Mutating a minibinder against Dad3

The target is DASH complex subunit Dad3 from Schizosaccharomyces pombe.

Target sequence: MSLEEKRALQNQILAEYANLASNLETLVKVLQDMVYNPSNNILDSLRDLEKEVGLVYTLYKASVWAILADLENNQEGKSGMFQDES

Starting binder sequence: MAEVLRYYKELLKIARKILRLLRKLLKSDPDKKLIKKLIEAVENFYESVTKLKSKFIEYIKAVMGPEEAAAFLAAN

Nothing here is measured in the lab; all structures and binding effects are computed predictions.

1. Which binds Dad3 more tightly, the p.Tyr7Lys mutant or the starting design, our first incumbent? Prediction: Neither; they look equivalent. In the binder's first helix, Tyr7 lies against target Leu59, Ala62, Ser63 and Ala66. Lysine keeps only Ala62 and Ser63, while binder Glu10 picks up Leu59, which may offset the loss of the ring. Tyrosine stays.

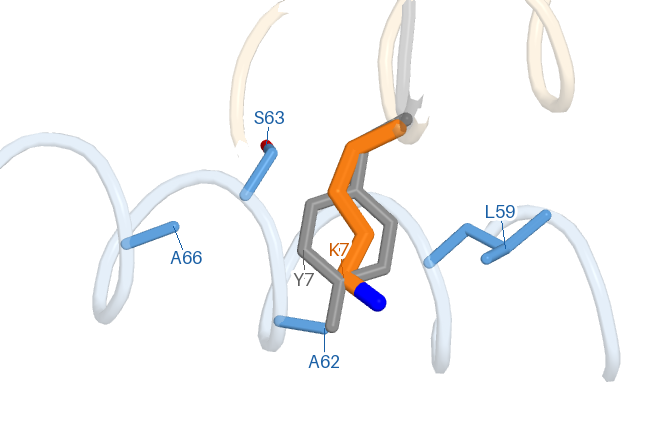
Close-up of p.Tyr7Lys, with the old side chain in gray, the new one in orange, and target Leu59, Ala62, Ser63 and Ala66 in blue. Throughout, dashed lines are the polar contacts of just the one model drawn; the description keeps to bonds found in a majority of the models.

2. Could p.Leu11Met with p.Leu52Ala weaken the interaction? Prediction: Yes, it likely does. At binder position 11, methionine keeps target Leu59 but trades Val56 for Tyr60. In the second helix, Leu52 rests against target Glu16 and Tyr17, which alanine hardly reaches. Lost packing is a plausible cause, though this mutant cannot separate the two mutations.

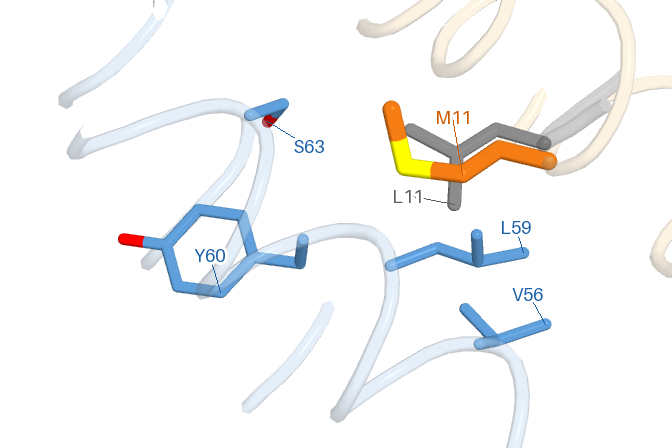
The p.Leu11Met mutation beside target Val56, Leu59, Tyr60 and Ser63.

3. In the model, does p.Leu34Asn with p.Phe45Tyr tighten or loosen the complex? Prediction: It loosens it greatly. On the incumbent's second helix, Leu34 touches target Met34, and Phe45 sits among target Leu20, Leu24, Leu27 and Val56. Both mutations bring polar groups to greasy surfaces, which could be costly, but the mutant cannot be placed reliably enough to read its contacts.

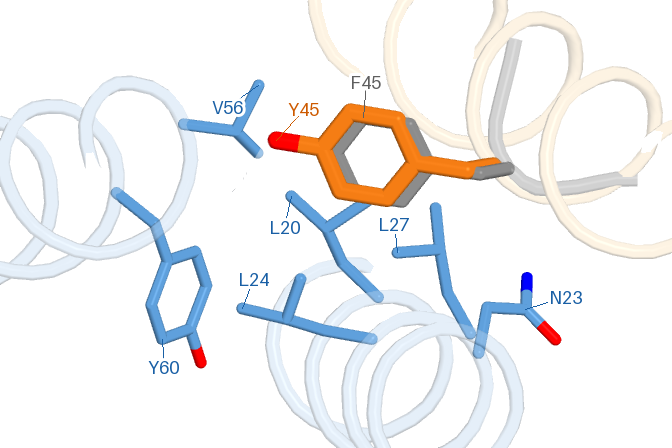
The p.Phe45Tyr mutation with target Leu20, Asn23, Leu24, Leu27, Val56 and Tyr60.

4. If the budget covers only mutants that improve binding, does p.Val63Gln qualify? Prediction: It doesn't; binding drops sharply. Val63, late in the binder's second helix, only grazes target Lys6 and Asn74, and the glutamine mutant has no dependable bound arrangement. Such light contacts do not explain so large a loss.

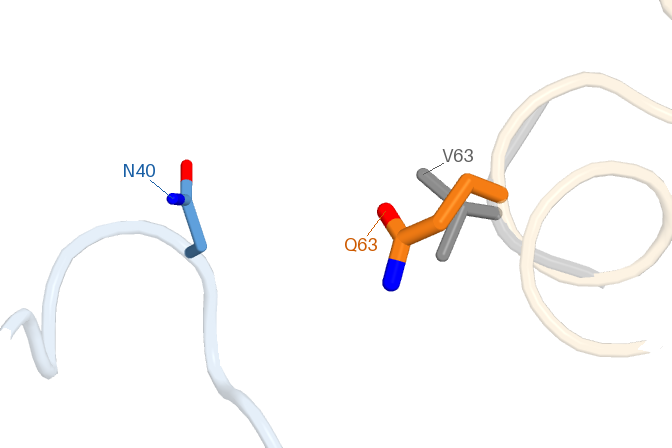
The p.Val63Gln mutation and target Asn40, with the old binder superimposed on the new pose.

5. Does p.Leu21Lys leave binding better or worse than the incumbent's? Prediction: Better. Leu21, in the binder's first helix, merely brushes target Glu52. Lysine forms salt bridges with target Asp48 and Glu52 and rests against Leu49. Its positive tip and long hydrocarbon stem probably suit this mix of acidic and nonpolar neighbors. This mutant becomes the incumbent.

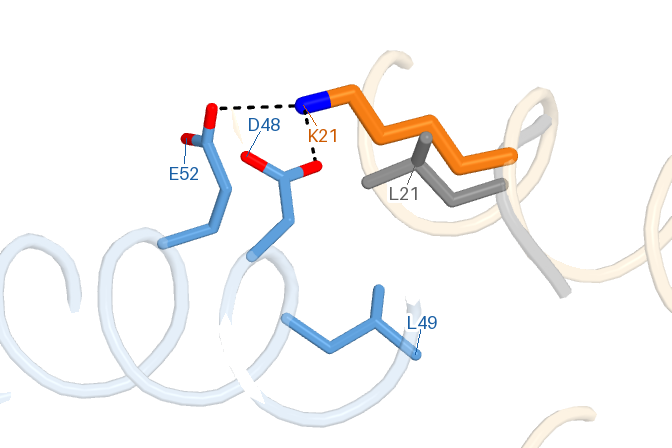
The p.Leu21Lys mutation beside target Asp48, Leu49 and Glu52.

6. Suppose p.Phe45Ile is introduced: what happens to binding? Prediction: It probably weakens. In the incumbent, Phe45 contacts target Leu20, Leu24 and Val56. Isoleucine keeps both leucines and adds Asn23 and Leu27, but no longer reaches Val56. The side chain remains hydrophobic and well surrounded, so these contacts alone do not explain the decline.

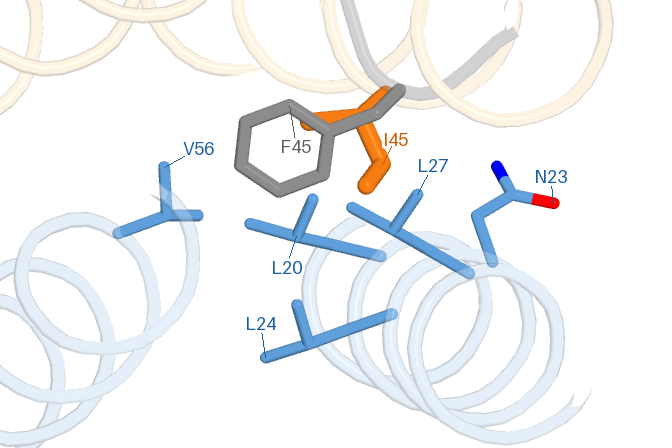
The p.Phe45Ile mutation among target Leu20, Asn23, Leu24, Leu27 and Val56.

7. Compare the p.Glu3Tyr mutant with the incumbent: which binds more tightly? Prediction: Neither; they look alike. Glu3, at the start of the binder's first helix, only skims target Ala66, and tyrosine finds no lasting partner. The position seems too peripheral for a ring to help, and glutamate stays.

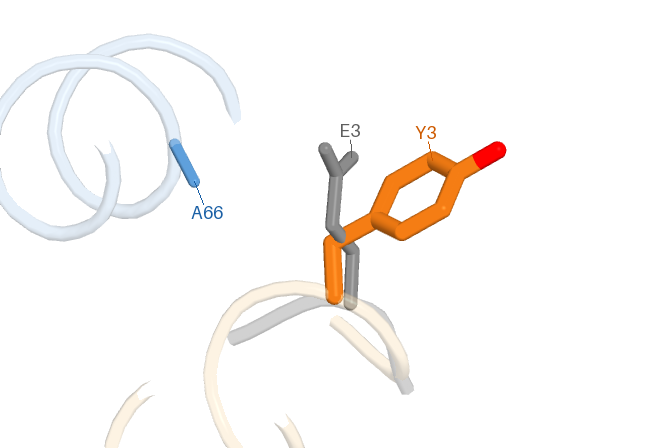
The p.Glu3Tyr mutation with target Ala66.

8. Could p.Ala41His weaken the interaction? Prediction: Yes, and by a lot. Ala41, in the binder's second helix, sits against target Leu27. With histidine, the model finds no convincing way to seat the binder. A likely reading is that the helices approach closely here, leaving room for a methyl group but not a polar ring.

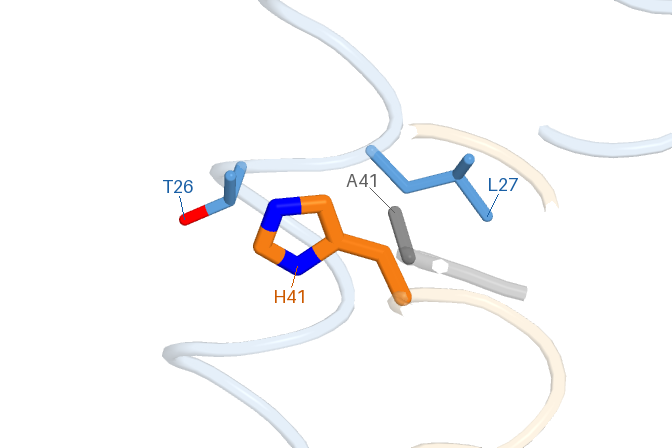
The p.Ala41His mutation with target Thr26 and Leu27.

9. Does p.Leu52Ala on its own tighten or loosen the modelled complex? Prediction: It loosens it severely. The binder loses the leucine that leans on target Glu16 and Tyr17, and its placement becomes uncertain. Mutant 2 also carries this alanine and fares worse, though less so, suggesting that the interface needs nonpolar bulk here.

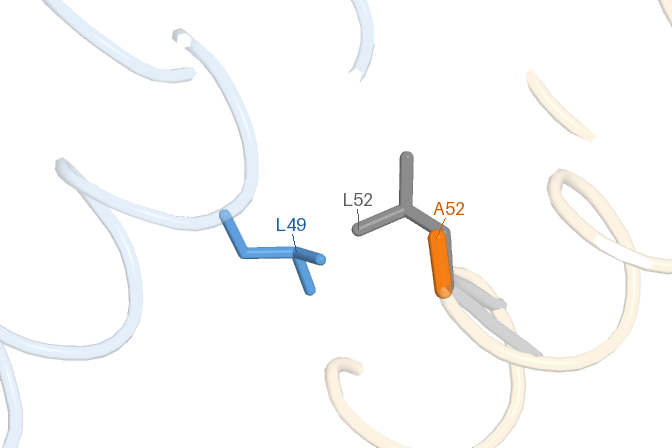
The p.Leu52Ala mutation and target Leu49, with the old binder overlaid on the new pose.

10. With funds only for improved binding, does p.Val4Thr with p.Asp29Ser qualify? Prediction: It qualifies; binding goes up. Val4, in the binder's first helix, touches target Ala66 and Ile67; threonine keeps Ile67 and hydrogen-bonds to Asp70. In the binder's loop, Asp29 grazes target Asn41 and Ile42, and serine grazes only Ile42. The new hydrogen bond may help, as may shedding a negative charge, but neither mutation is tested alone. Both join the incumbent.

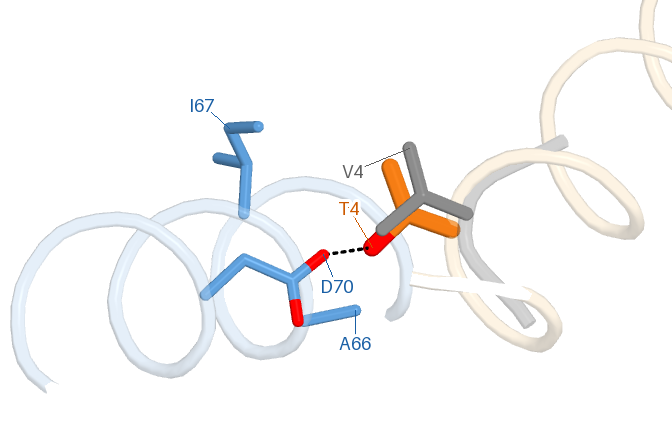
The p.Val4Thr mutation beside target Ala66, Ile67 and Asp70.

11. Is binding better or worse with p.Met1Asn and p.Phe45Val? Prediction: Neither; it looks about equal. At the binder's N-terminus, asparagine keeps the backbone hydrogen bond to target Asp70 but loses methionine's packing there. Binder Val45 retains target Leu24 and exchanges Leu20 and Val56 for Asn23 and Leu27. A ring thus seems dispensable in this setting, and smaller size alone cannot explain mutant 6. Neither mutation is kept.

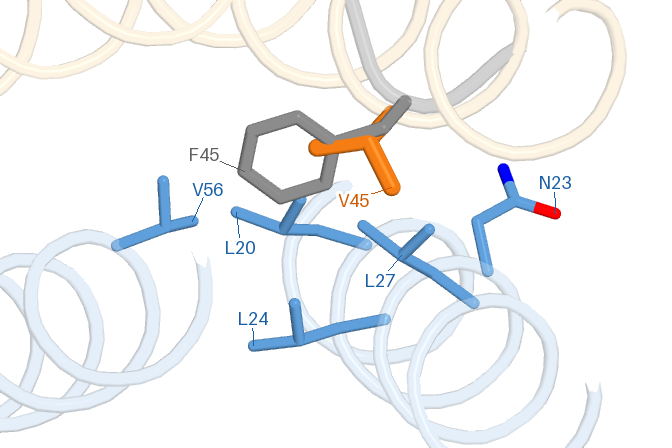
The p.Phe45Val mutation among target Leu20, Asn23, Leu24, Leu27 and Val56.

12. Suppose the binder carries p.Ser48Trp: how does binding respond? Prediction: It probably weakens a great deal. Ser48, in the second helix, nestles against target Leu20 and hydrogen-bonds to Asn23. Tryptophan keeps a bond to Asn23 but leaves Leu20 to lie across Glu16, Asn19 and Asn23. Binder Asn44 loses its backbone hydrogen bond with target Asn23, and binder Leu52 loses target Glu16, so the bulky ring may be displacing its neighbors.

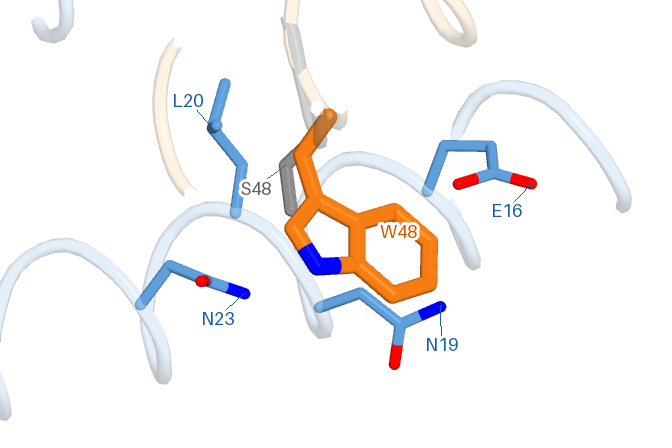
The p.Ser48Trp mutation with target Glu16, Asn19, Leu20 and Asn23.

13. Which holds the target more tightly, the p.Lys55Arg mutant or the incumbent? Prediction: Neither; they look equivalent. Lys55, in the binder's second helix, touches and hydrogen-bonds to target Gln12, whereas arginine only brushes Gln12, Ile13 and Glu16. The positive charge is preserved, and that hydrogen bond appears to matter little. Lysine stays.

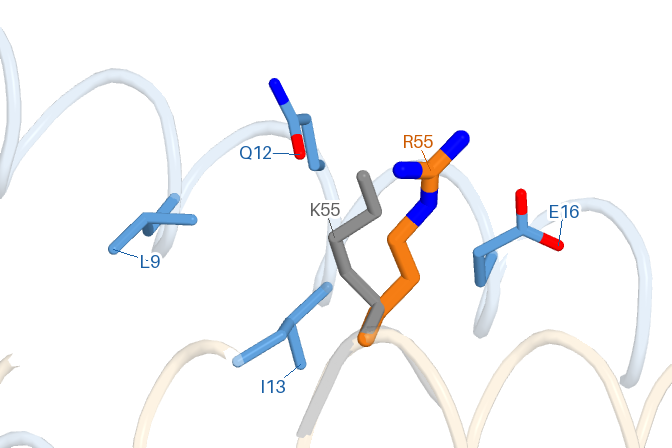
The p.Lys55Arg mutation beside target Leu9, Gln12, Ile13 and Glu16.

14. Could p.Lys21Leu with p.Asn44Lys weaken the interaction? Prediction: Yes, that is likely. Leucine at binder position 21 still touches target Leu49 but gives up the salt bridges to Asp48 and Glu52. Lysine at position 44 preserves the backbone hydrogen bond with target Asn23. Given mutant 5, the lost salt bridges are the likelier cause, although Lys44 may contribute.

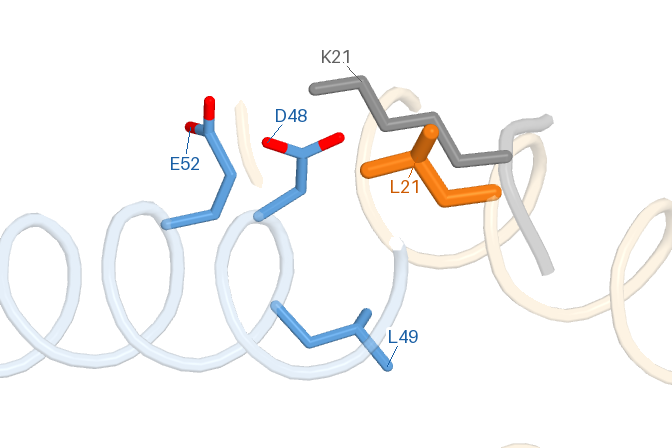
The p.Lys21Leu mutation beside target Asp48, Leu49 and Glu52.

15. In the model, does p.Leu34Arg tighten or loosen the complex? Prediction: It tightens it. Early in the binder's second helix, arginine preserves leucine's contact with target Met34 and adds a hydrogen bond to the backbone of target Asn37, in a loop. Its stem probably stands in for leucine while its tip reaches a polar partner. This mutant becomes the incumbent.

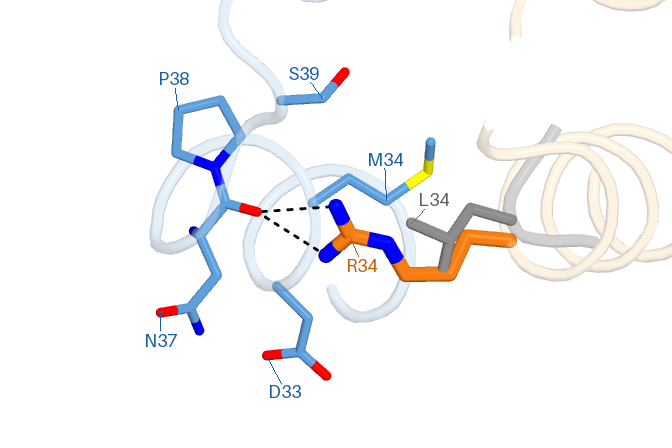
The p.Leu34Arg mutation with target Asp33, Met34, Asn37, Pro38 and Ser39.

16. If only stronger binders are worth ordering, does p.Met1Leu qualify? Prediction: It doesn't; binding is flat. At the binder's N-terminus, both residues rest against target Asp70 and make a backbone hydrogen bond to it. Asparagine keeps that bond too, so side-chain identity seems to count for little here. Methionine stays.

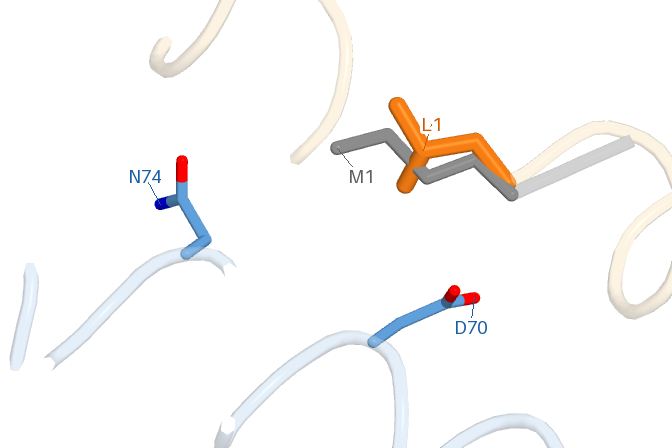
The p.Met1Leu mutation beside target Asp70 and Asn74.

17. Does p.Ile14Val with p.Val49Tyr leave binding better or worse than the incumbent's? Prediction: Worse. In the binder's first helix, Val14 keeps isoleucine's contacts with target Leu55 and Val56 and adds Glu52. In the second, Tyr49 keeps valine's contact with target Leu20 and hydrogen-bonds to Ser63. However, binder Asn44 loses its bond with target Asn23, and binder Phe45 loses target Leu27. Crowding by tyrosine or thinner packing by valine could be responsible; the pair leaves this open.

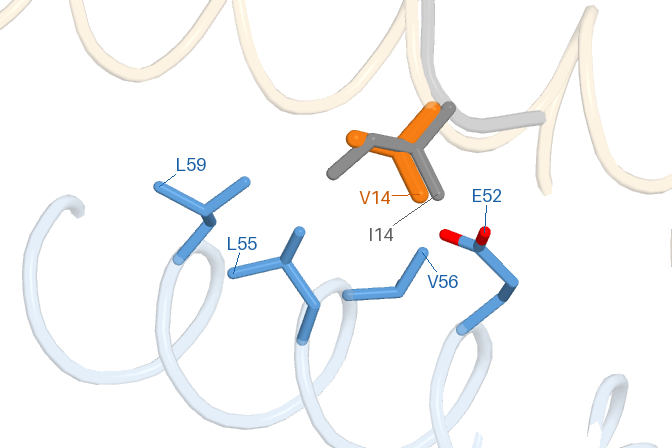
The p.Ile14Val mutation with target Glu52, Leu55, Val56 and Leu59.

The best design overall is mutant 15, which carries p.Val4Thr, p.Leu21Lys, p.Asp29Ser and p.Leu34Arg and is predicted to bind far better than the start.

Final binder sequence: MAETLRYYKELLKIARKILRKLRKLLKSSPDKKRIKKLIEAVENFYESVTKLKSKFIEYIKAVMGPEEAAAFLAAN

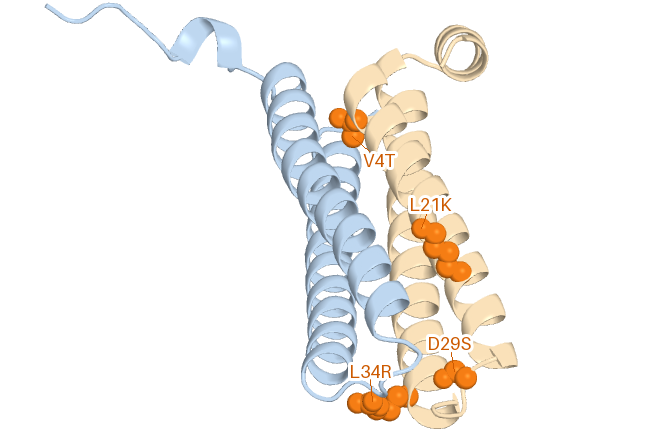
The whole final complex, with the target in pale blue, the binder in pale orange, and side chains that differ from the start as orange spheres.

What does Dad3 want from a binder? The predictions favor two helices presenting a largely hydrophobic face. On the first, binder Tyr7, Leu11 and Ile14 cover the target from Leu55 to Ala66. On the second, binder Leu38, Ala41, Val42, Phe45 and Val49 follow the target from Leu20 to Met34, and binder Leu52 supplies bulk against target Glu16 and Tyr17. Small residues are favored at binder positions 41 and 48. Phenylalanine is the best-supported choice at 45, although valine is tolerated in one pairing.

Around that core, the predictions favor side chains that combine packing with a polar bond: lysine at 21 for target Asp48 and Glu52, arginine at 34 for target Met34 and the Asn37 backbone, and possibly threonine at 4 for target Asp70, tested only alongside binder Ser29. Binder positions 1, 3, 7 and 55 accept the substitutions tried without predicted gain.

The predictions argue against large rings at binder positions 41 and 48, alanine at 52, isoleucine at 45, glutamine at 63 and leucine at 21. They also disfavor Asn34 with Tyr45, and Val14 with Tyr49, each judged only as a pair.